# Fitting a nanobody to a SleB cell wall hydrolase domain

The binder covers a patch where two loops meet the neighboring helices of the target, a cell wall hydrolase SleB domain-containing protein. One loop presents a tryptophan beside an aspartate, the other runs through a glycine and a leucine, and the helices add hydrophobic and charged side chains.

Target sequence: MLIQGAILCLAMNIYHEARGEPVKGQIAVGTVTMNRANWDVKEICPVVYAPKQFSWTSLHKHPHRHPPQHDKSWQRAQRLAQWIVEGKLADVTKGATFFHAHSARPAWRHAFQRTVVIGNHVFYASR

Starting nanobody: DVQLQASGGGSVQAGGSLRLSCVASQNLSNIKMVGWYRQVPGSQRERVALIRVDRTDYAGSVEGRFTISRDNAKNSIYLQMNNLKPEDSAVYYCRALRSVDYWGQGTQVTVSS

Predicted complex (target, then binder):
């Protein structure tokens, strides 16, 4: 199984959802993505690009086009994604599978247990 | 490159126990993530247990009943399954991840009521 493609899918999600967050917050978003994928490498790309999972995928004209290689945020997203996929980083979210920006008030948040706030994101796990 | 051989499956009555074993053809000591997954025909593979650098994760349906462990000296990964239920019936696959994602061939577990 080729894991480099899966690493890039995870890096895309980190980049678009969290590139402006502190590193712990970027790790957290990547870990949520892995928790949704059940840590199964073949499920990472489907989870990232599934309809209604991460809004950036439907809002961007070219959601599969990678950022430029000289983009420092993209370089960091790729390094973090590799370490996350390889199981080298702790799950700082306590098993979260959802998050939202601190300023948002999505209705679904009442159905889940809040686990942690990191940067501008609030993280949630199933009850 | 790395081959994983799963064994220890079989038929057991509800409430019983089984111990699954997975032997790797090469050294596992540098592998940080190992686990067991299960699959019922027609369904997506489900994570059962996963050892990571700082924690061991279990599916909620098996927590308290199953225990994953590893023995690096024997290049082996184990799953102790206690208090088995009919819904635990599945093919169980061991997994090891390094630069490549390695999966065992599976071992069938069948739990009868």
């Amino acid at each position: 199984m080729l894991i480099q493609g899966a690493i890039l899918c995870l890096a895309m999600n980190i980049y678009h959802e969290a590139r402006g967050e502190p590193v712990k917050g970027q790790i957290a978003v990547g870990t949520v993505t892995m928790n949704r994928a059940n840590w199964d490498v073949k499920e990472i790309c489907p989870v990232v690009y599934a309809p209604k999972q991460f809004s950036w995928t439907s809002l961007h004209k070219h959601p599969h086009r990678h950022p430029p290689q000289h983009d420092k945020s993209w370089q960091r997203a790729q390094r973090l994604a590799q370490w996350i996929v390889e199981g080298k980083l702790a799950d700082v979210t306590k098993g979260a599978t959802f998050f939202h920006a601190h300023s948002a008030r999505p209705a679904w948040r009442h159905a889940f247990q809040r686990t942690v706030v990191i940067g501008n994101h609030v993280f949630y796990a199933s009850r | 490159d790395v081959q994983l051989q799963a064994s220890g499956g079989g038929s057991v009555q509800a409430g019983g126990s089984l111990r699954l074993s997975c032997v790797a053809s090469q050294n596992l000591s540098n592998i940080k993530m190992v686990g067991w997954y299960r699959q019922v025909p027609g369904s997506q593979r489900e994570r059962v247990a996963l050892i990571r650098v700082d924690r061991t994760d279990y599916a909620g349906s098996v927590e308290g009943r199953f225990t994953i462990s590893r023995d690096n000296a024997k290049n082996s990964i184990y799953l102790q399954m206690n208090n088995l239920k009919p819904e635990d019936s599945a093919v169980y696959y061991c997994r090891a991840l390094r630069s490549v994602d390695y999966w065992g061939q599976g071992t069938q577990v069948t739990v009868s009521s």

All structures and changes in binding described here come from computation, not experiment. Residues are numbered sequentially along each chain, without an antibody numbering scheme.

At the start, the binder's Met33, Leu50 and Arg52 surround the target's Trp39, while the binder's Tyr37 and Arg95 hydrogen-bond to that loop's backbone. The framework's Arg45 forms a salt bridge with the target's Asp40. Each trial alters the template, meaning the best design so far, and is compared with it.

## Trial 1: Leu50 to Asp, Asp54 to Ile

Replacing Leu50 with Asp and Asp54 with Ile, both in CDR2, is predicted to destabilize the complex greatly. In the template, Leu50 rests on the target's Trp39 and Asp54 on its Ala90. The variant has no reliable placement, so its contacts are unknown. A carboxylate is probably a poor substitute for leucine against an aromatic ring, though either replacement could be responsible.

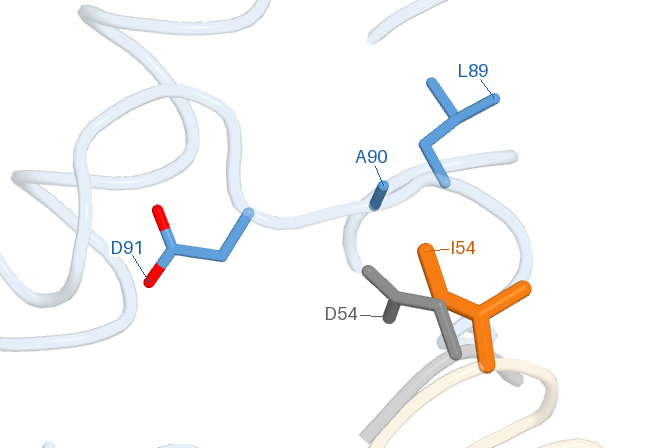
Asp54 to Ile, overlaid on the template's pose near Leu89, Ala90 and Asp91, with the old side chain gray, the new one orange and target residues blue. The close-ups each come from a single predicted structure, whose polar contacts are dashed; the text counts only contacts that most of the models share.

## Trial 2: Val100 to Asp

With Val100 changed to Asp in CDR3, the nanobody is less likely to bind, by the model. Valine only grazes the target's Met1 and Ile3, and the variant's position is uncertain. A charge may be unwelcome beside these hydrophobic residues in this template, but such faint contacts explain little.

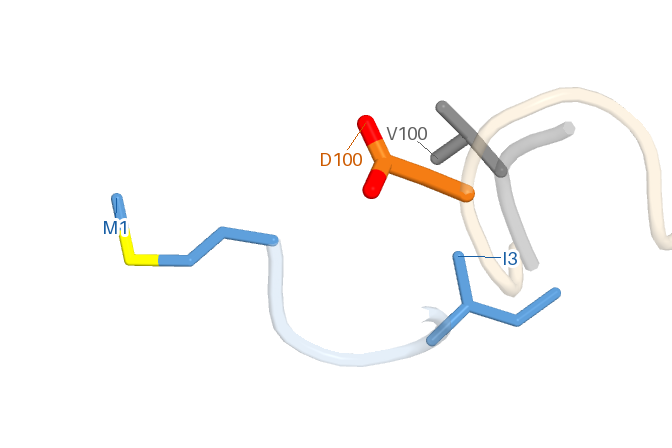
Val100 to Asp near the target's Met1 and Ile3.

## Trial 3: Arg98 to Lys, Asp101 to Asn

The CDR3 replacements Arg98 to Lys and Asp101 to Asn are predicted to destabilize the complex severely. Arg98 brushes the target's Ile3 and Glu86, while Asp101 lies against its Met1 and Val41, close to the negative Asp40. Asparagine would remove that repulsion, yet no dependable binding arrangement emerges. The contacts do not account for so large a loss.

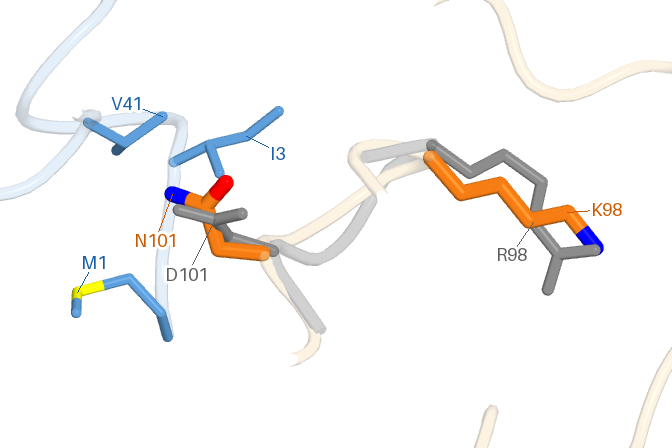
Asp101 to Asn and Arg98 to Lys, overlaid on the template's pose near the target's Met1, Ile3 and Val41.

## Trial 4: Asp54 to Ser, Leu97 to Arg

Changing Asp54 to Ser in CDR2 and Leu97 to Arg in CDR3 makes binding less likely, by the model. Asp54 meets the target's Ala90, and Leu97 sits among its Ile3, Val41 and Val85. The variant cannot be placed with confidence. Burying arginine's charge in that hydrophobic cluster is a plausible cost, although the serine may contribute.

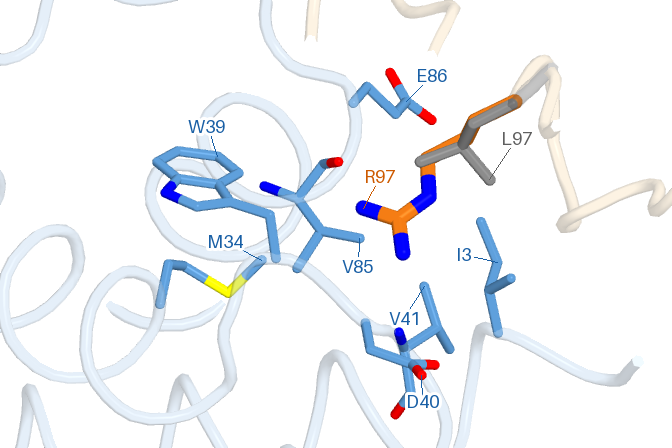
Leu97 to Arg, overlaid on the template's pose near the target's Ile3, Val41, Val85 and Glu86.

## Trial 5: Leu50 to Glu, Arg55 to Ser

Leu50 to Glu and Arg55 to Ser, both in CDR2, give a complex predicted to be far less stable. Leu50 supports the target's Trp39, whereas Arg55 only skims its Asp91 and Lys94. No trustworthy pose remains. Both variants with an acid at position 50 fare badly, suggesting that the tryptophan needs a nonpolar neighbor, though neither isolates the effect.

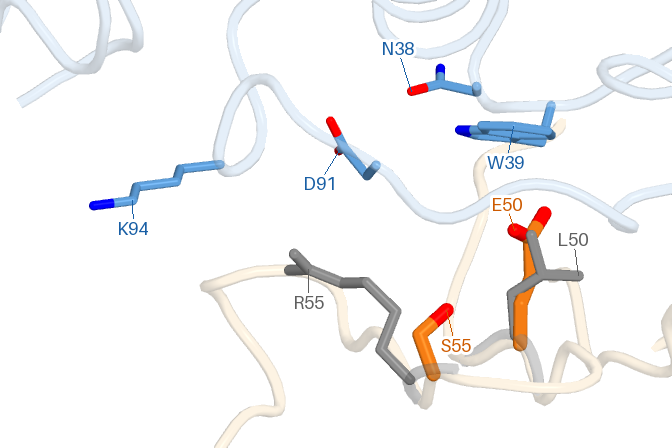
Arg55 to Ser and Leu50 to Glu, overlaid on the template's pose near the target's Asn38, Trp39, Asp91 and Lys94.

## Trial 6: Met33 to Leu, Leu97 to Val

Met33 to Leu in CDR1, with Leu97 to Val in CDR3, is predicted to destabilize the complex. Met33 leans on the target's Trp39 and Leu97 fills the space by its Ile3, Val41 and Val85; the variant's contacts are unresolved. Both positions stay hydrophobic, so shape may be the issue: valine is shorter than leucine and may not reach as far.

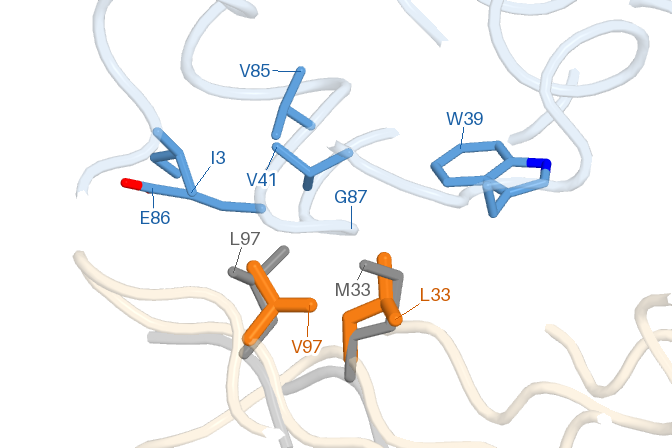
Met33 to Leu and Leu97 to Val near the target's Ile3, Trp39, Val41 and Val85.

## Trial 7: Asp101 to Lys

By the model, replacing Asp101 with Lys in CDR3 leaves the nanobody far less likely to bind. Aspartate contacts the target's Met1 and Val41 near Asp40, so a positive charge might seem a good match. Yet the variant finds no clear pose, as with asparagine in trial 3. Asp101 may help shape CDR3 in a way its target contacts do not reveal.

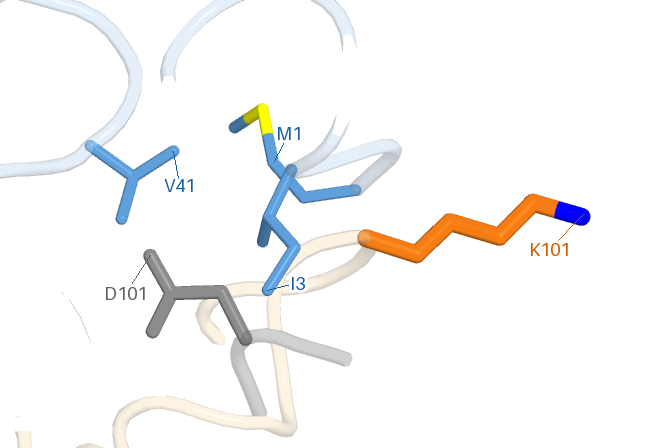
Asp101 to Lys, overlaid on the template's pose near the target's Met1, Ile3 and Val41.

## Trial 8: Arg52 to Gln, Arg98 to His

For Arg52 to Gln in CDR2 and Arg98 to His in CDR3, the prediction is a large destabilization. Arg52 lies on the target's Trp39 and forms a salt bridge with Asp91, while Arg98 is marginal to the interface. The new arrangement is uncertain. Glutamine lacks the positive charge that suits both an aromatic face and a carboxylate, which may explain part of the loss.

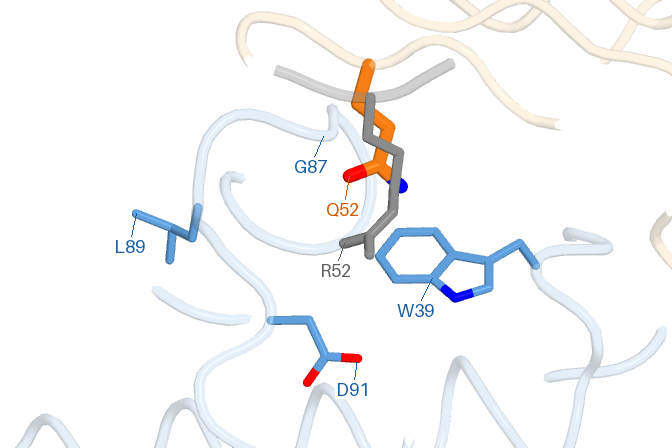
Arg52 to Gln near the target's Trp39, Gly87, Leu89 and Asp91.

## Trial 9: Arg95 to Tyr, Arg98 to Pro

Replacing Arg95 with Tyr and Arg98 with Pro in CDR3 makes binding much less likely, by the model. Arg95 hydrogen-bonds to the backbone of the target's Trp39, and Arg98 lightly touches its Ile3 and Glu86. The variant has no convincing placement. Tyrosine may be unable to reproduce that bond, and proline could also distort the loop.

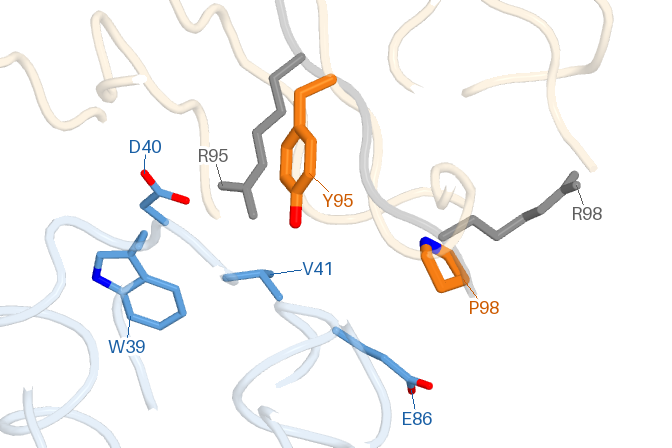
Arg95 to Tyr and Arg98 to Pro near the target's Trp39, Asp40, Val41 and Glu86.

## Trial 10: Arg52 to Ser, Arg95 to Gly

Arg52 to Ser in CDR2 and Arg95 to Gly in CDR3 are together predicted to destabilize the complex sharply. Both arginines engage the target's Trp39, one by packing and the other through its backbone. The small replacements probably reach neither site, and no reliable pose is found.

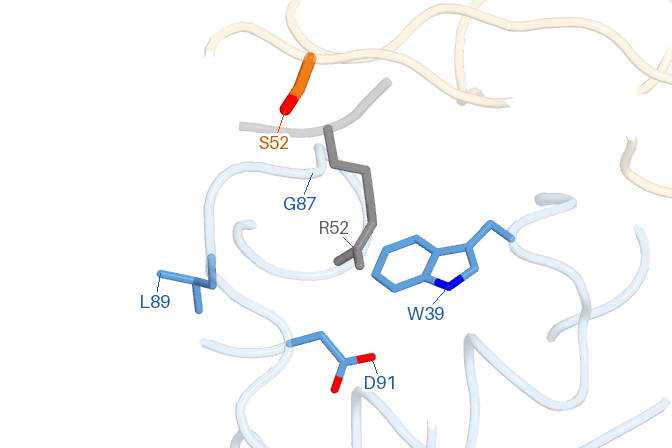
Arg52 to Ser, overlaid on the template's pose near the target's Trp39, Gly87, Leu89 and Asp91.

## Trial 11: Lys32 to Ile, Val53 to Trp

With Lys32 to Ile in CDR1 and Val53 to Trp in CDR2, the model makes binding far less likely. Lys32 grazes the target's Glu86 and Gly87, and Val53 rests on its Leu89. The variant's contacts cannot be assigned. Tryptophan may crowd this target loop, and isoleucine offers it no side-chain hydrogen bond.

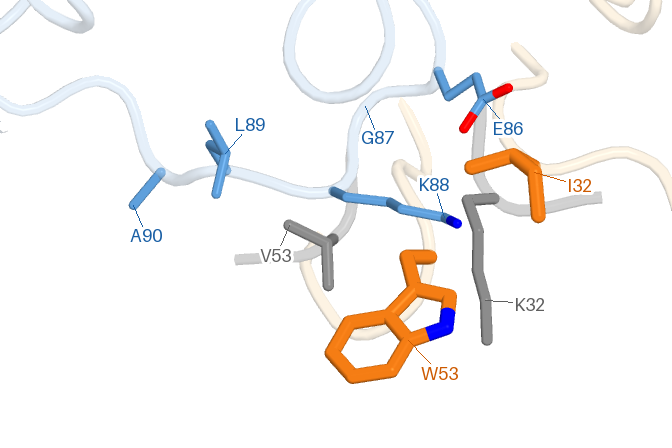
Val53 to Trp and Lys32 to Ile beside the target's Glu86 through Ala90.

## Trial 12: Arg55 to Tyr, Ser99 to Trp

Changing Arg55 to Tyr in CDR2 and Ser99 to Trp in CDR3 is predicted to destabilize the complex greatly. Both sit at the rim, Arg55 by the target's Asp91 and Lys94, and Ser99 by its Ile3. The variant's pose is undetermined. Added bulk may be the problem, but the weak original contacts offer little evidence.

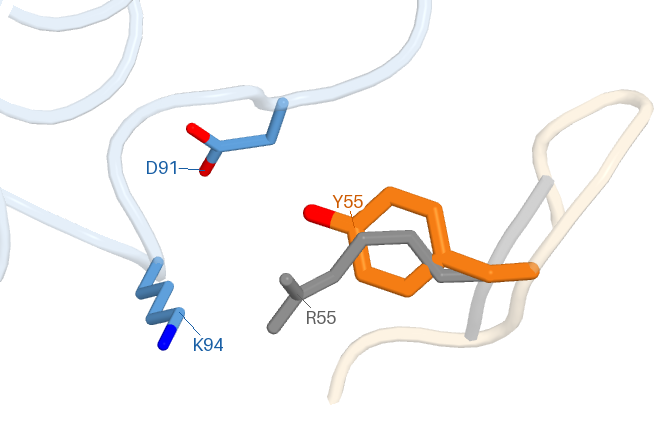
Arg55 to Tyr, overlaid on the template's pose near the target's Asp91 and Lys94.

## Trial 13: Lys32 to Ser

Replacing Lys32 with Ser in CDR1 is predicted to stabilize the complex. Where lysine only brushes the target's Glu86 and Gly87, serine hydrogen-bonds to the backbone of Glu86. Helix ends often leave carbonyl groups exposed, and a short hydroxyl side chain seems well placed to meet one here. This variant becomes the template.

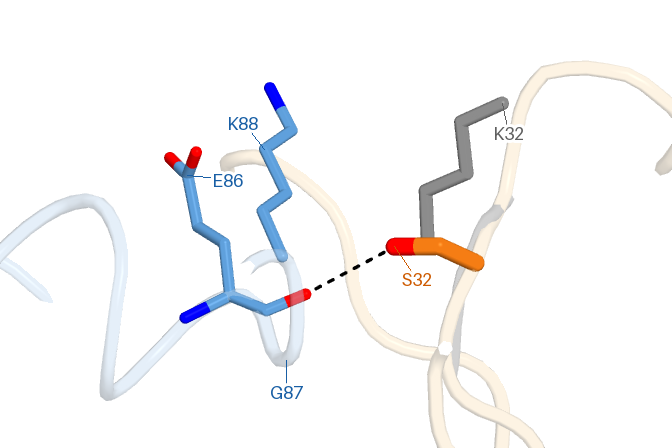
Lys32 to Ser near the target's Glu86, Gly87 and Lys88.

## Trial 14: Arg95 to Phe

Arg95 to Phe in CDR3 leaves the nanobody much less likely to bind, by the model. Phenylalanine's side chain cannot make arginine's hydrogen bond to the backbone of the target's Trp39, and no firm pose results. This lone replacement agrees with the tyrosine and glycine variants, suggesting that the position needs a long hydrogen-bond donor.

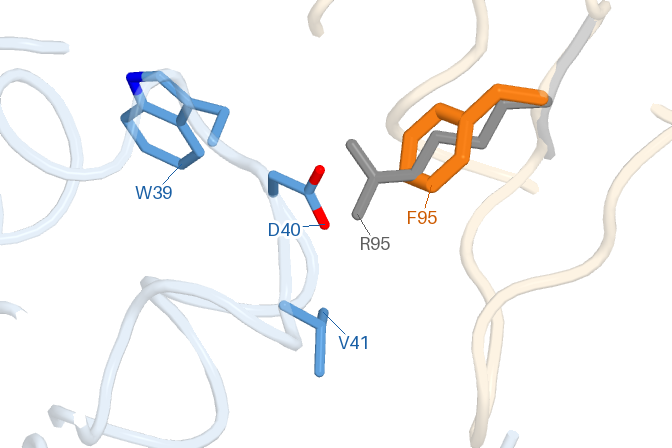
Arg95 to Phe, overlaid on the template's pose near the target's Trp39, Asp40 and Val41.

## Trial 15: Val53 to Ala, Leu97 to Met

Val53 to Ala in CDR2, with Leu97 to Met in CDR3, makes binding more likely, by the model. In the current template, Val53 has a main-chain hydrogen bond with the target's Gly87 and packs against Lys88 and Leu89; alanine keeps the bond but gives up the packing. Leu97 contacts the target's Val85 and Glu86, whereas methionine reaches Ile3 and Glu86.

Elsewhere, Arg55 loses a salt bridge with the target's Asp91, and Asp101 loses a backbone bond to Met1 while moving clear of the like-charged Asp40. A smaller residue and a more flexible one may let the surfaces settle together, but their contributions cannot be separated. Both enter the template.

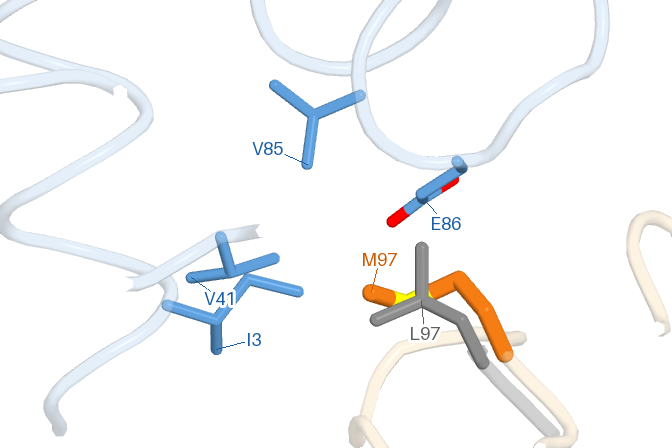
Leu97 to Met near the target's Ile3, Val41, Val85 and Glu86.

## Trial 16: Met97 to Ile, Ser99 to Tyr

The CDR3 pair Met97 to Ile and Ser99 to Tyr is predicted to destabilize the complex strongly. Methionine's packing against the target's Ile3 and Glu86 gives way to glancing contacts, and tyrosine only skims Leu2 and Ile3. Val100 and Asp101 gain contacts with the target's Met1, and Asp101 with Val41, but Arg45 stops packing against its Lys42. Like valine, isoleucine branches near the backbone and may fit poorly, though the tyrosine could share the blame.

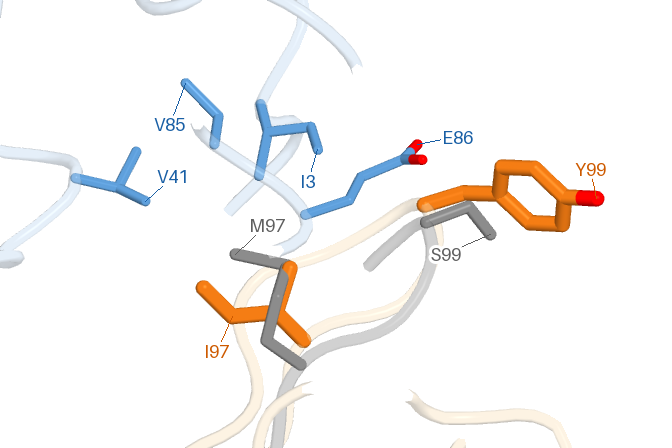
Met97 to Ile and Ser99 to Tyr near the target's Ile3, Val41, Val85 and Glu86.

## Trial 17: Ser32 to Thr, Ser99 to Ala

By the model, Ser32 to Thr in CDR1 and Ser99 to Ala in CDR3 make binding less likely. Threonine keeps the bond to the target's Glu86 backbone and adds packing against Lys88. Alanine still grazes the target's Ile3 but no longer Glu86. These small shifts do not explain the outcome, and the template keeps both serines.

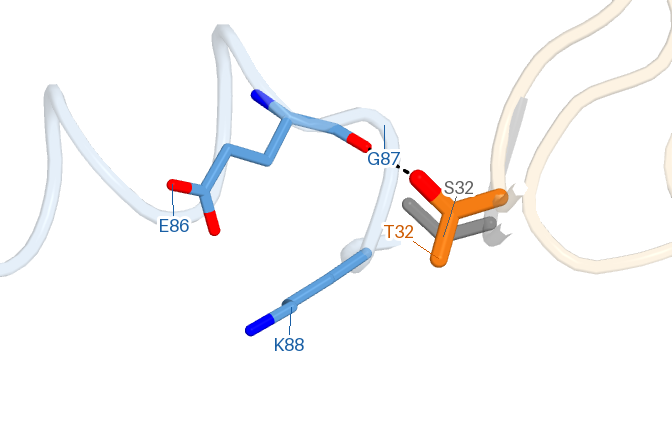
Ser32 to Thr near the target's Glu86, Gly87 and Lys88.

## Trial 18: Arg55 to Ala, Val100 to Asp

Replacing Arg55 with Ala in CDR2 and Val100 with Asp in CDR3 is predicted to stabilize the complex. Position 55 loses its faint touch on the target's Asp91, while position 100, previously without a lasting contact, now brushes Ile3. Ser32 gains packing against the target's Lys88, and Asp101 against Val41, so the benefit may be indirect. Asp100 alone is unfavorable in trial 2, so either the alanine or the changed template may make the difference. Both replacements are carried forward.

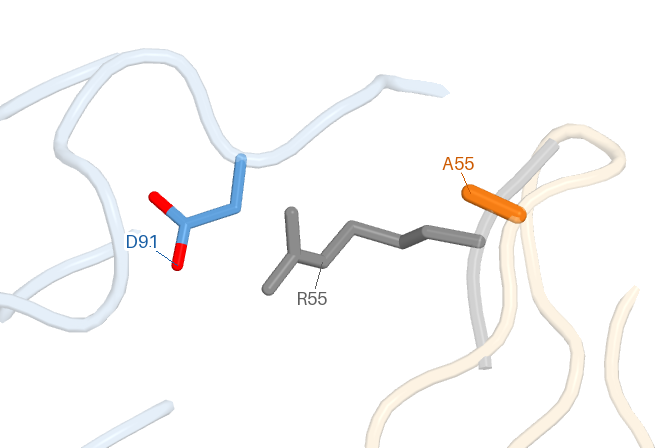
Arg55 to Ala near the target's Asp91.

## Trial 19: Leu28 to Ile, Met33 to Leu

Leu28 to Ile and Met33 to Leu in CDR1 leave the predicted stability about unchanged. Position 28 stays out of regular contact with the target. Met33 packs against the target's Trp39, Glu86 and Gly87, which leucine only grazes. Ser32 loses its bond to the target's Glu86, while Met97 gains packing on Val85, perhaps in compensation. The template stays as it is.

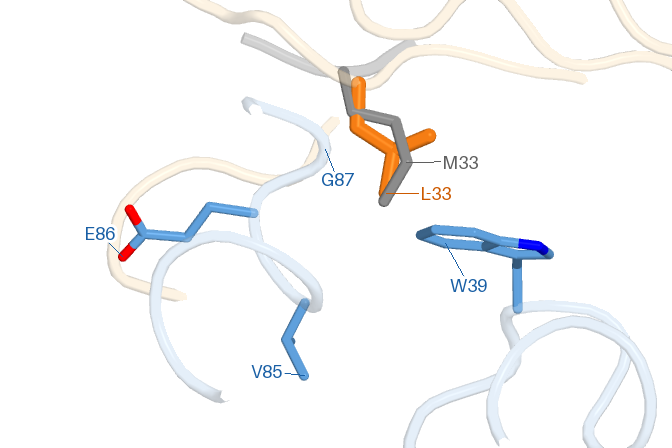
Met33 to Leu near the target's Trp39, Val85, Glu86 and Gly87.

## The resulting design

The best design comes from trial 18 and carries Ser32, Ala53, Ala55, Met97 and Asp100. By the model, it is far more likely to bind than the starting nanobody, although its predicted interface is only moderately certain.

Final nanobody: DVQLQASGGGSVQAGGSLRLSCVASQNLSNISMVGWYRQVPGSQRERVALIRADATDYAGSVEGRFTISRDNAKNSIYLQMNNLKPEDSAVYYCRAMRSDDYWGQGTQVTVSS

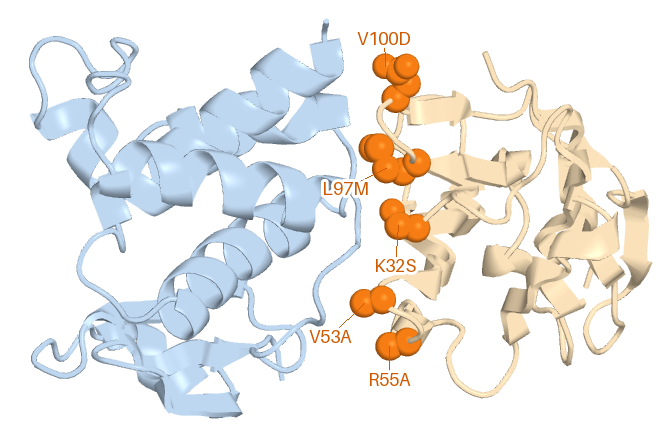
The whole final complex, with the target pale blue, the binder pale orange and side chains that differ from the start as orange spheres.

## What this target wants from a binder

The predictions favor enclosing the target's Trp39 with hydrophobic residues at binder positions 33 and 50 and arginine at 52. Tyr37 and Arg95 hydrogen-bond to that loop's backbone, with the clearest evidence for keeping Arg95. Arg45 pairs with the target's Asp40, though neither it nor Tyr37 is varied here.

Along the target's Glu86 to Leu89, the predictions favor small residues that meet the backbone: serine at binder position 32 and, less certainly, alanine at 53. Flexible, hydrophobic Met97 appears to suit the target's Ile3 and Glu86, and Asp101 is worth keeping beside its Val41 despite the nearby negative charge.

The predictions disfavor aromatic replacements at 95 and lysine at 101. Paired replacements also caution against acids at 50, shorter residues at 52, large rings at 53, 55 or 99, and arginine, valine or isoleucine at 97.